# Editing a minibinder against an HsdS domain protein

The target is the type I restriction enzyme specificity HsdS domain protein from Mycoplasma haemofelis.

Target sequence: MSFSKETQDVRYLKFGDVCKIRSGTRFYPQFQTNSGFPIVRVKNIRDGQITTEGLSYCDPKNHNSAIIRQGDIVMARAGRTGVVGINLTGREFFFNENVFKLVPNRRFVTSRYLYLFLSRHQDIKTKLKG

Starting binder: DDKNKVLIENKETGEIKEVPFSKLNPKNVEEIKKGALVIYNDETKTLYKVSEGDILKSLFSYIFR

This is the structural model for those sequences.
């Protein structure tokens, strides 16, 4: 890859061209179980990863909810607002209303790049809490 | 040192590199320093940017709705 002064054109994109964003759904306590399909909450976003300690679960047949897939990025919508993680676990998850996912548009970015950009950005977390 | 560099992805290969600001066209440097997302197509020599303002606008619409 060469970045010498050969750049001939500059194009502006919207963030929505780079990724799709989806909100999570509410999982009421009476429908949560000790086993079944896992649900990511904000507490499961730790050190840039999805942690599986203390996961909530449900019967997936009772829910029509979006799924976090391999390579998806999750961001806290509440609490630790703006904290990000990447799903490299090999597992799929539902996610609750306090988490949203960003699905990279592979025409433009890899999951790794989008995660690194968001996690290393100096101002996003600060500005999102304001 | 990463304070004088920006992380850029090559659109064609997926390669991620820290690029010194001294290697970039000076016209682009200030927006990149302000937190723009940058992707480079080495085949067409095209630089794609998403401004920080647009990133925040998009994220705000999903956080505060």
């Amino acid at each position: 890859m060469s970045f010498s002064k050969e750049t001939q054109d500059v194009r502006y994109l919207k963030f929505g061209d780079v990724c799709k964003i989806r909100s999570g759904t509410r999982f009421y306590p009476q429908f949560q179980t000790n086993s079944g399909f896992p649900i990511v909450r904000v507490k499961n976003i730790r050190d840039g990863q999805i942690t599986t300690e203390g996961l909530s679960y449900c019967d997936p047949k009772n829910h029509n909810s979006a799924i976090i897939r391999q390579g998806d990025i999750v961001m806290a919508r509440a609490g630790r607002t703006g904290v990000v993680g990447i799903n490299l676990t090999g597992r799929e998850f539902f996610f609750n209303e306090n988490v949203f996912k960003l699905v990279p548009n592979r025409r433009f970015v890899t999951s790794r790049y989008l995660y690194l950009f968001l996690s290393r950005h100096q101002d996003i977390k600060t500005k999102l809490k304001g | 040192d990463d304070k004088n560099k920006v992380l850029i992805e090559n659109k064609e290969t997926g390669e991620i590199k820290e690029v010194p600001f001294s290697k970039l066209n000076p016209k682009n440097v200030e927006e990149i320093k302000k937190g723009a997302l940058v992707i480079y197509n080495d085949e067409t020599k095209t630089l794609y940017k998403v401004s920080e303002g647009d990133i925040l606008k998009s994220l705000f619409s999903y956080i505060f709705r």

All structures and binding effects here come from computation, and none is a measurement.

## I55->F/I63->L

What happens when two isoleucines in the binder's second helix are replaced? I55 packs against target F15 and F117, while I63 touches target T81, F100 and L128 and hydrogen-bonds through its backbone to R77.

The result is a far poorer predicted binder, so the start remains the working design. F55 adds target L118 and H121, but L63 loses R77 and L128, and the binder shifts. The bulkier ring may displace the helix, though either edit could be responsible.

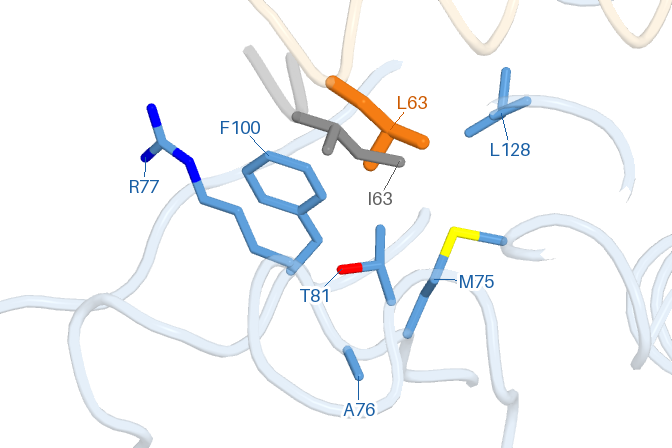
I63->L near target M75, R77, T81, F100 and L128, with the old side chain gray, the new one orange and target residues blue. Dashes in these pictures mark polar contacts in a single prediction; the text counts only contacts that most of the models share.

## L24->F

Does a ring suit binder loop position 24, where leucine has no steady target contact?

Predicted binding is essentially unchanged, and the edit is set aside. In a shifted pose, F24 meets target I86, L88, R112 and Y115, while binder E9 loses its hydrogen bonds to target T110. Gains and losses may cancel.

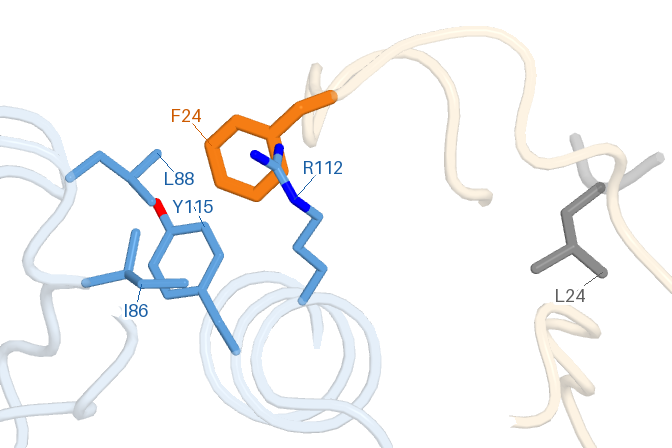
L24->F near target I86, L88, R112 and Y115, with the old binder overlaid on the new pose.

## G35->A

Can binder G35, a loop residue whose backbone hydrogen-bonds to target H121, take a methyl group?

The edit is computed to be strongly unfavorable, and glycine stays. A35 makes no steady contact, and the salt bridge from binder E18 to target R120 disappears. The loop may need a backbone shape that glycine adopts more easily.

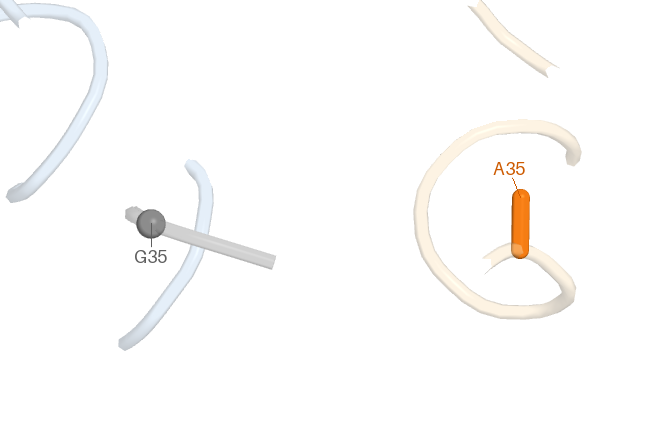
G35->A, with the old binder overlaid on the new pose and no target residue near enough to draw.

## L47->T/F60->M

How much do these two binder side chains matter? L47, in the fourth strand, pairs its backbone with target D9 and R11. F60, in the second helix, rests on target K127 and L128.

Predicted binding holds about level, and neither edit is kept. T47 preserves the pairing and touches target T7, while M60 retains L128. Backbone bonds need no particular side chain, which probably explains the tolerance at 47.

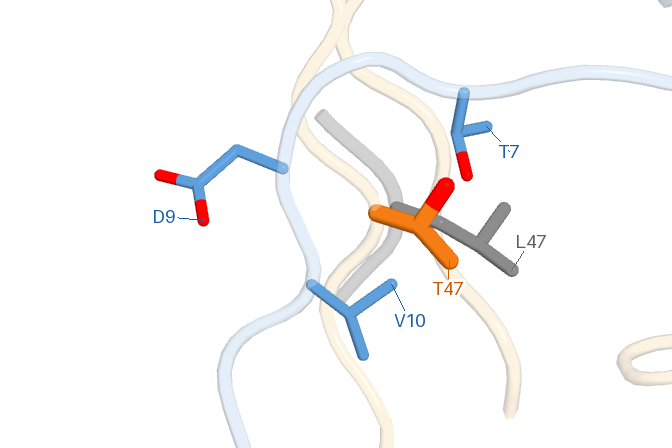
L47->T beside target T7, D9 and V10.

## E9->N/V50->S

What about smaller polar residues in two binder strands? E9, in the first, packs on target V109, T110 and Y113 and hydrogen-bonds to T110. V50, in the fourth, lies against target L13, K14 and F15.

This is a much poorer predicted binder and is dropped. No reliable complex emerges. Asparagine may lack reach and serine may leave a greasy patch uncovered, but their effects cannot be separated.

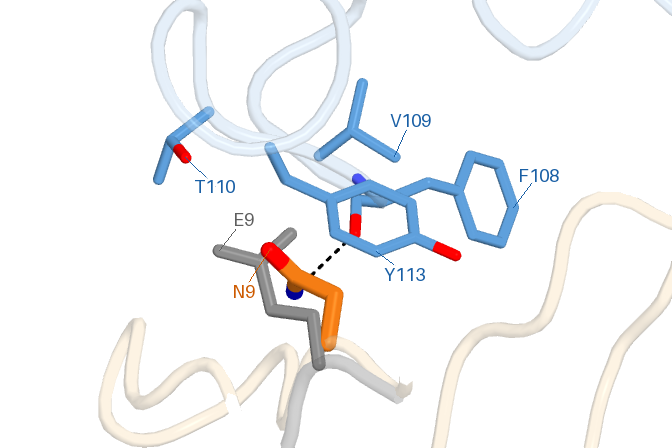
E9->N with target F108, V109, T110 and Y113.

## K11->F/G14->F

Do two phenylalanines suit this edge of the binder? Loop residue K11 packs on target F108, and G14, in the second strand, only grazes target T110.

The pair is computed to be unfavorable, and the working design stands. F11 keeps F108 and F14 settles on T110, but binder G35 loses its bond to target H121. Fitting the rings may disturb contacts farther away.

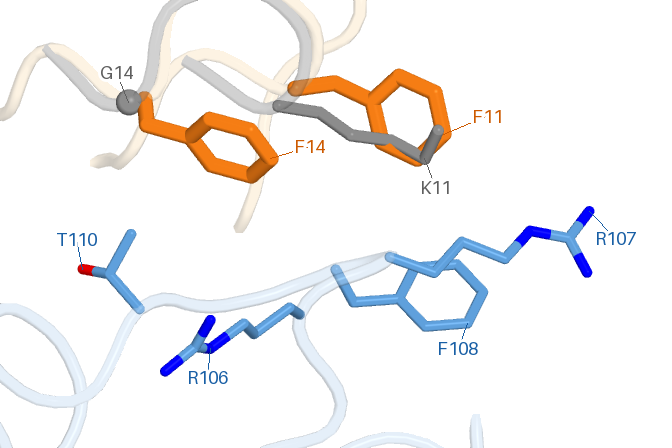
K11->F/G14->F near target R106, R107, F108 and T110.

## K45->E

Does charge matter at binder K45, a fourth-strand residue that packs on target Q8 and pairs with the backbone of Q8 and D9?

The reversal is computed to be roughly neutral and is not adopted. E45 loses Q8 but keeps the D9 pairing, suggesting that backbone matters more than charge here.

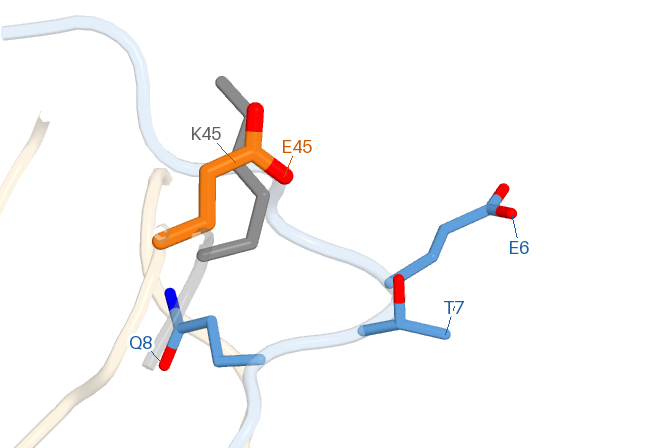
K45->E beside target E6, T7 and Q8.

## I16->Y

Can tyrosine replace binder I16, which packs from the second strand onto target R112 and Y113?

It gives a poorer predicted binder, so isoleucine remains. Y16 finds no lasting target contact. The long, flat ring probably cannot sit where the compact, branched side chain does.

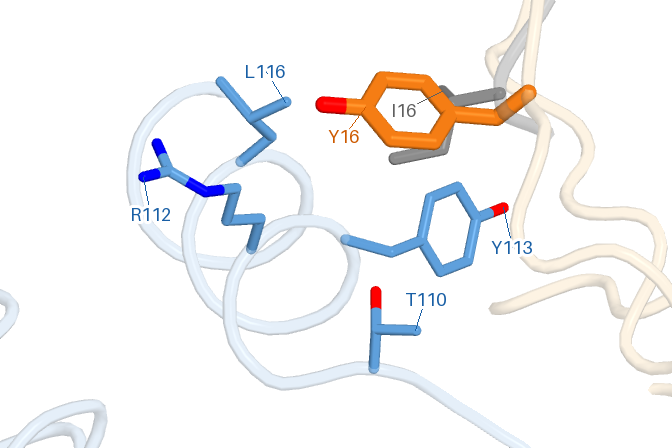
I16->Y near target T110, R112, Y113 and L116.

## L37->A

What if binder L37, lying against target Y113 and F117 from the third strand, is trimmed?

The computed effect is severely unfavorable, and the edit is discarded. The variant has no dependable docked position. Alanine likely leaves a hollow beside these aromatic rings, where leucine buries nonpolar surface.

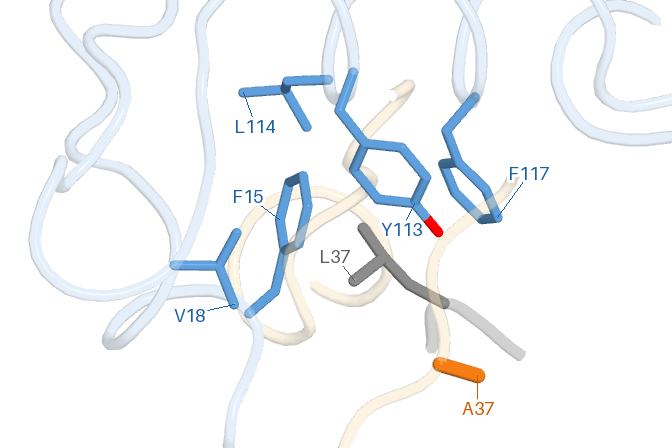
L37->A, overlaid on the earlier pose, with target F15, V18, Y113, L114 and F117.

## E9->D

Can binder E9 serve target V109, T110 and Y113 with the same charge and one carbon fewer?

The aspartate version is a poorer predicted binder and is not kept. Binder D9 still touches Y113 and bonds to the T110 backbone, but loses the other T110 hydrogen bond and its packing on V109 and T110. Reach appears to matter.

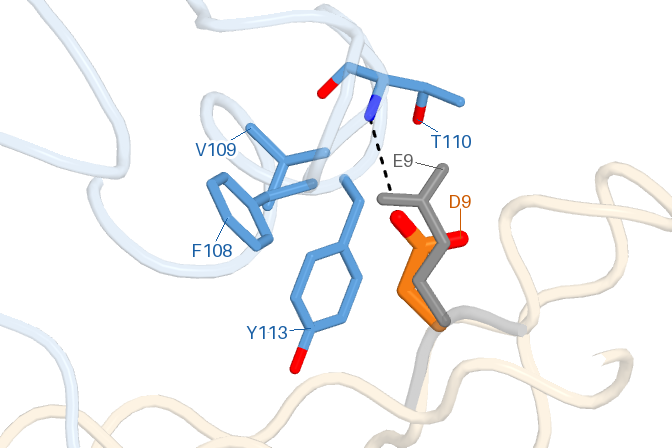
E9->D with target F108, V109, T110 and Y113.

## D54->S

Is serine enough at binder D54, which packs on target K14 from the second helix and hydrogen-bonds to the backbone of target F15?

The swap is computed to be unfavorable, so aspartate stays. S54 keeps the hydrogen bond but lets go of K14. A negative charge probably suits a site next to lysine.

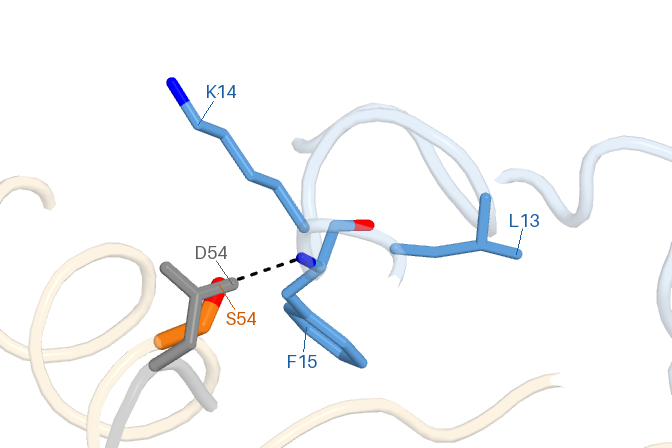
D54->S beside target L13, K14 and F15.

## K23->R

What does arginine do in place of binder K23, a loop residue that just brushes target F3 and S4?

Predicted binding hardly moves, and lysine is retained. R23 has no persistent target contact, so this conservative swap likely has little to act on.

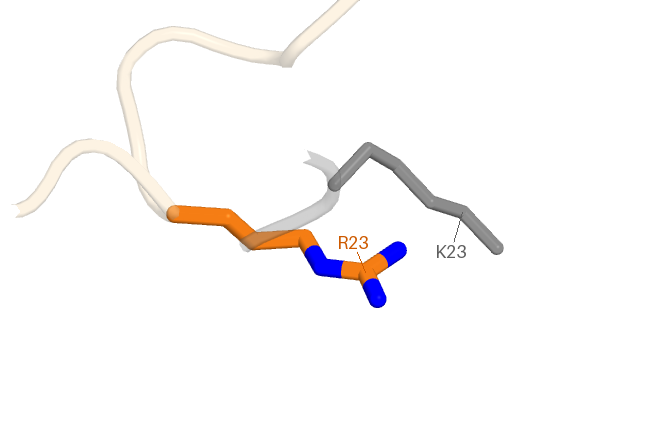
K23->R, with the old binder overlaid on the new pose and no target residue within drawing range.

## K49->L

How does leucine fare at binder K49? This fourth-strand lysine packs on target V10 and Y12, hydrogen-bonds to Y12, and pairs with the backbone of target R11 and L13.

The edit is computed to be favorable, and this becomes the working design. L49 gives up the Y12 hydrogen bond but keeps the packing and pairing. Binder N25 gains a backbone bond to target Q8, and binder V50 reaches target V18. A valine and an aromatic ring plausibly prefer a nonpolar neighbor to a charged one.

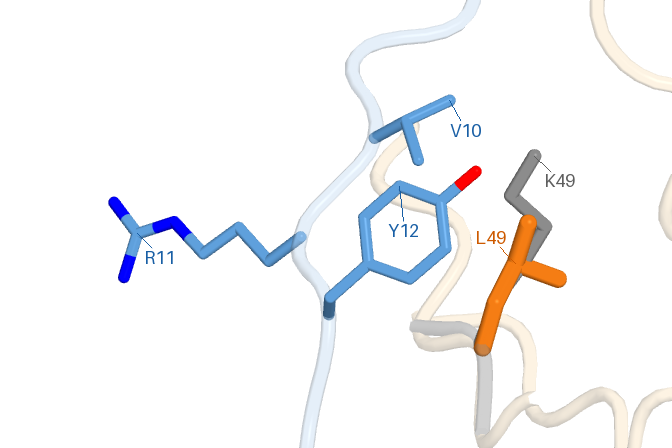
K49->L against target V10, R11 and Y12.

## K23->M/I39->S

What follows from changing a binder loop and its third strand together? In the working design, K23 makes a backbone hydrogen bond to target Q8, and I39 packs on target F108 and V109.

A far poorer predicted binder results, and both edits are dropped. The complex cannot be placed with confidence. Losing isoleucine's hydrophobic bulk is a plausible cause, but neither edit is tested alone.

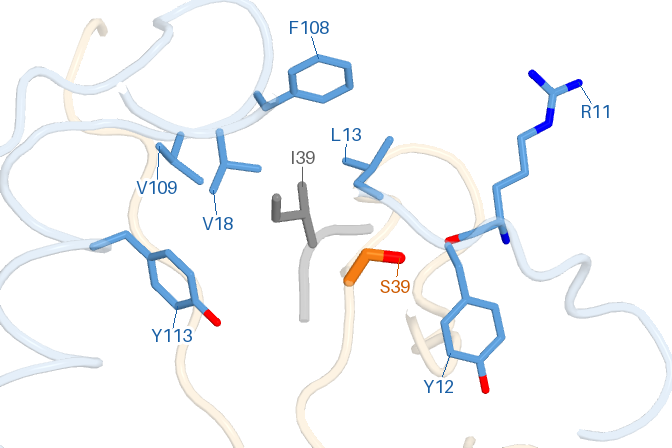
I39->S, overlaid on the earlier pose, near target L13, V18, F108, V109 and Y113.

## K11->V/L56->I

Do beta-branched side chains fit these binder sites? K11 now packs on target R107 and F108 and hydrogen-bonds to the R107 backbone. L56, in the second helix, touches target I124, K127 and L128.

Together they are computed to be highly unfavorable, and neither is carried forward. V11 retains only F108, and I56 only K127. Valine cannot supply lysine's hydrogen bond, and isoleucine's shape may fit less well, so either could contribute.

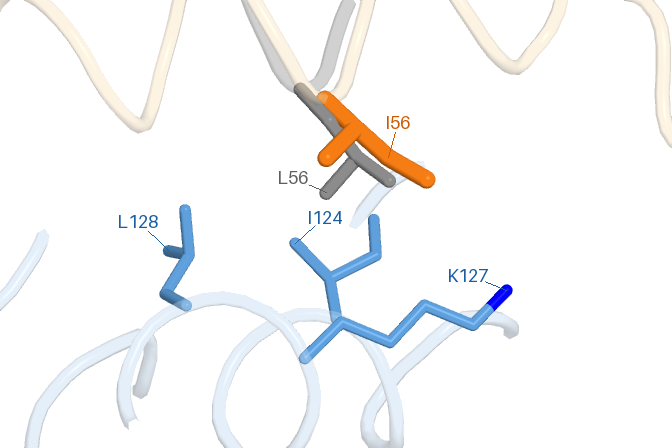
L56->I near target I124, K127 and L128.

## E9->Q/L24->F

What happens when an amide at binder position 9 joins a ring at 24? E9 packs on target V109, T110 and Y113 and hydrogen-bonds to T110, while L24 now rests on target F3.

The combination is a better predicted binder and becomes the working design. Q9 keeps both T110 hydrogen bonds and adds one to the backbone of target F108, while F24 stays on F3. Glutamine has glutamate's reach and can also donate hydrogen bonds, which may help. L24->F alone changed little earlier, but in another background and pose, so the credit stays with the pair.

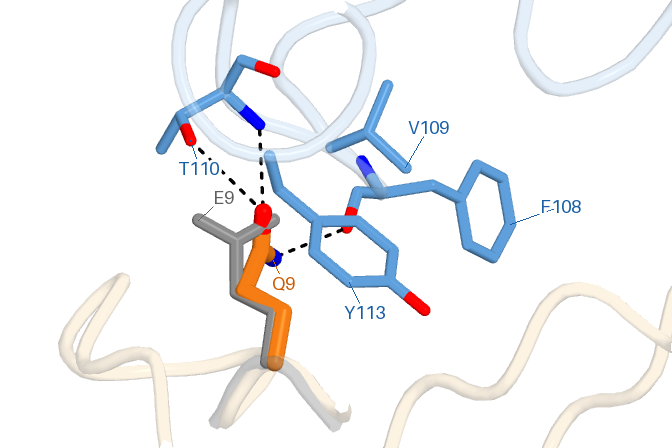
E9->Q with target F108, V109, T110 and Y113.

## The resulting design

The best design carries E9->Q/L24->F/K49->L. It is a far better predicted binder than the start, with a confidently modelled interface.

Final binder: DDKNKVLIQNKETGEIKEVPFSKFNPKNVEEIKKGALVIYNDETKTLYLVSEGDILKSLFSYIFR

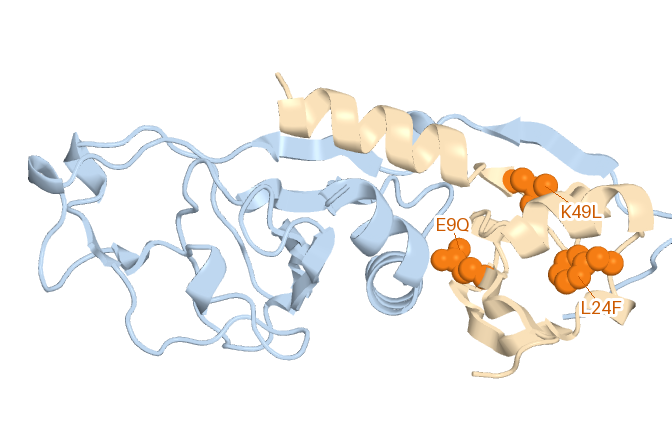
The whole final complex, with the target pale blue, the binder pale orange and side chains that differ from the start as orange spheres.

## What this target wants

The predictions favor a binder strand paired with the backbone of target D9, R11 and L13. Side chains at binder 45 and 47 have some latitude, while 49 does better with leucine than lysine against target V10 and Y12.

They also favor hydrophobic cover: binder L37 on target Y113 and F117, and compact I16 on target R112 and Y113. Evidence from paired edits, which is less direct, supports keeping binder I39 by target F108 and V109, V50 and I55 by target F15, and L56 and I63 by target L128.

Among polar positions, the predictions prefer glutamine or glutamate at binder 9 to reach target T110, and aspartate at 54 beside target K14. Lysine at 11 appears to suit the target's R107 backbone. The changes to avoid, by these predictions, are replacing binder G35 with alanine, shortening position 9, putting tyrosine at 16, and shrinking the nonpolar side chains that face the target's aromatic rings.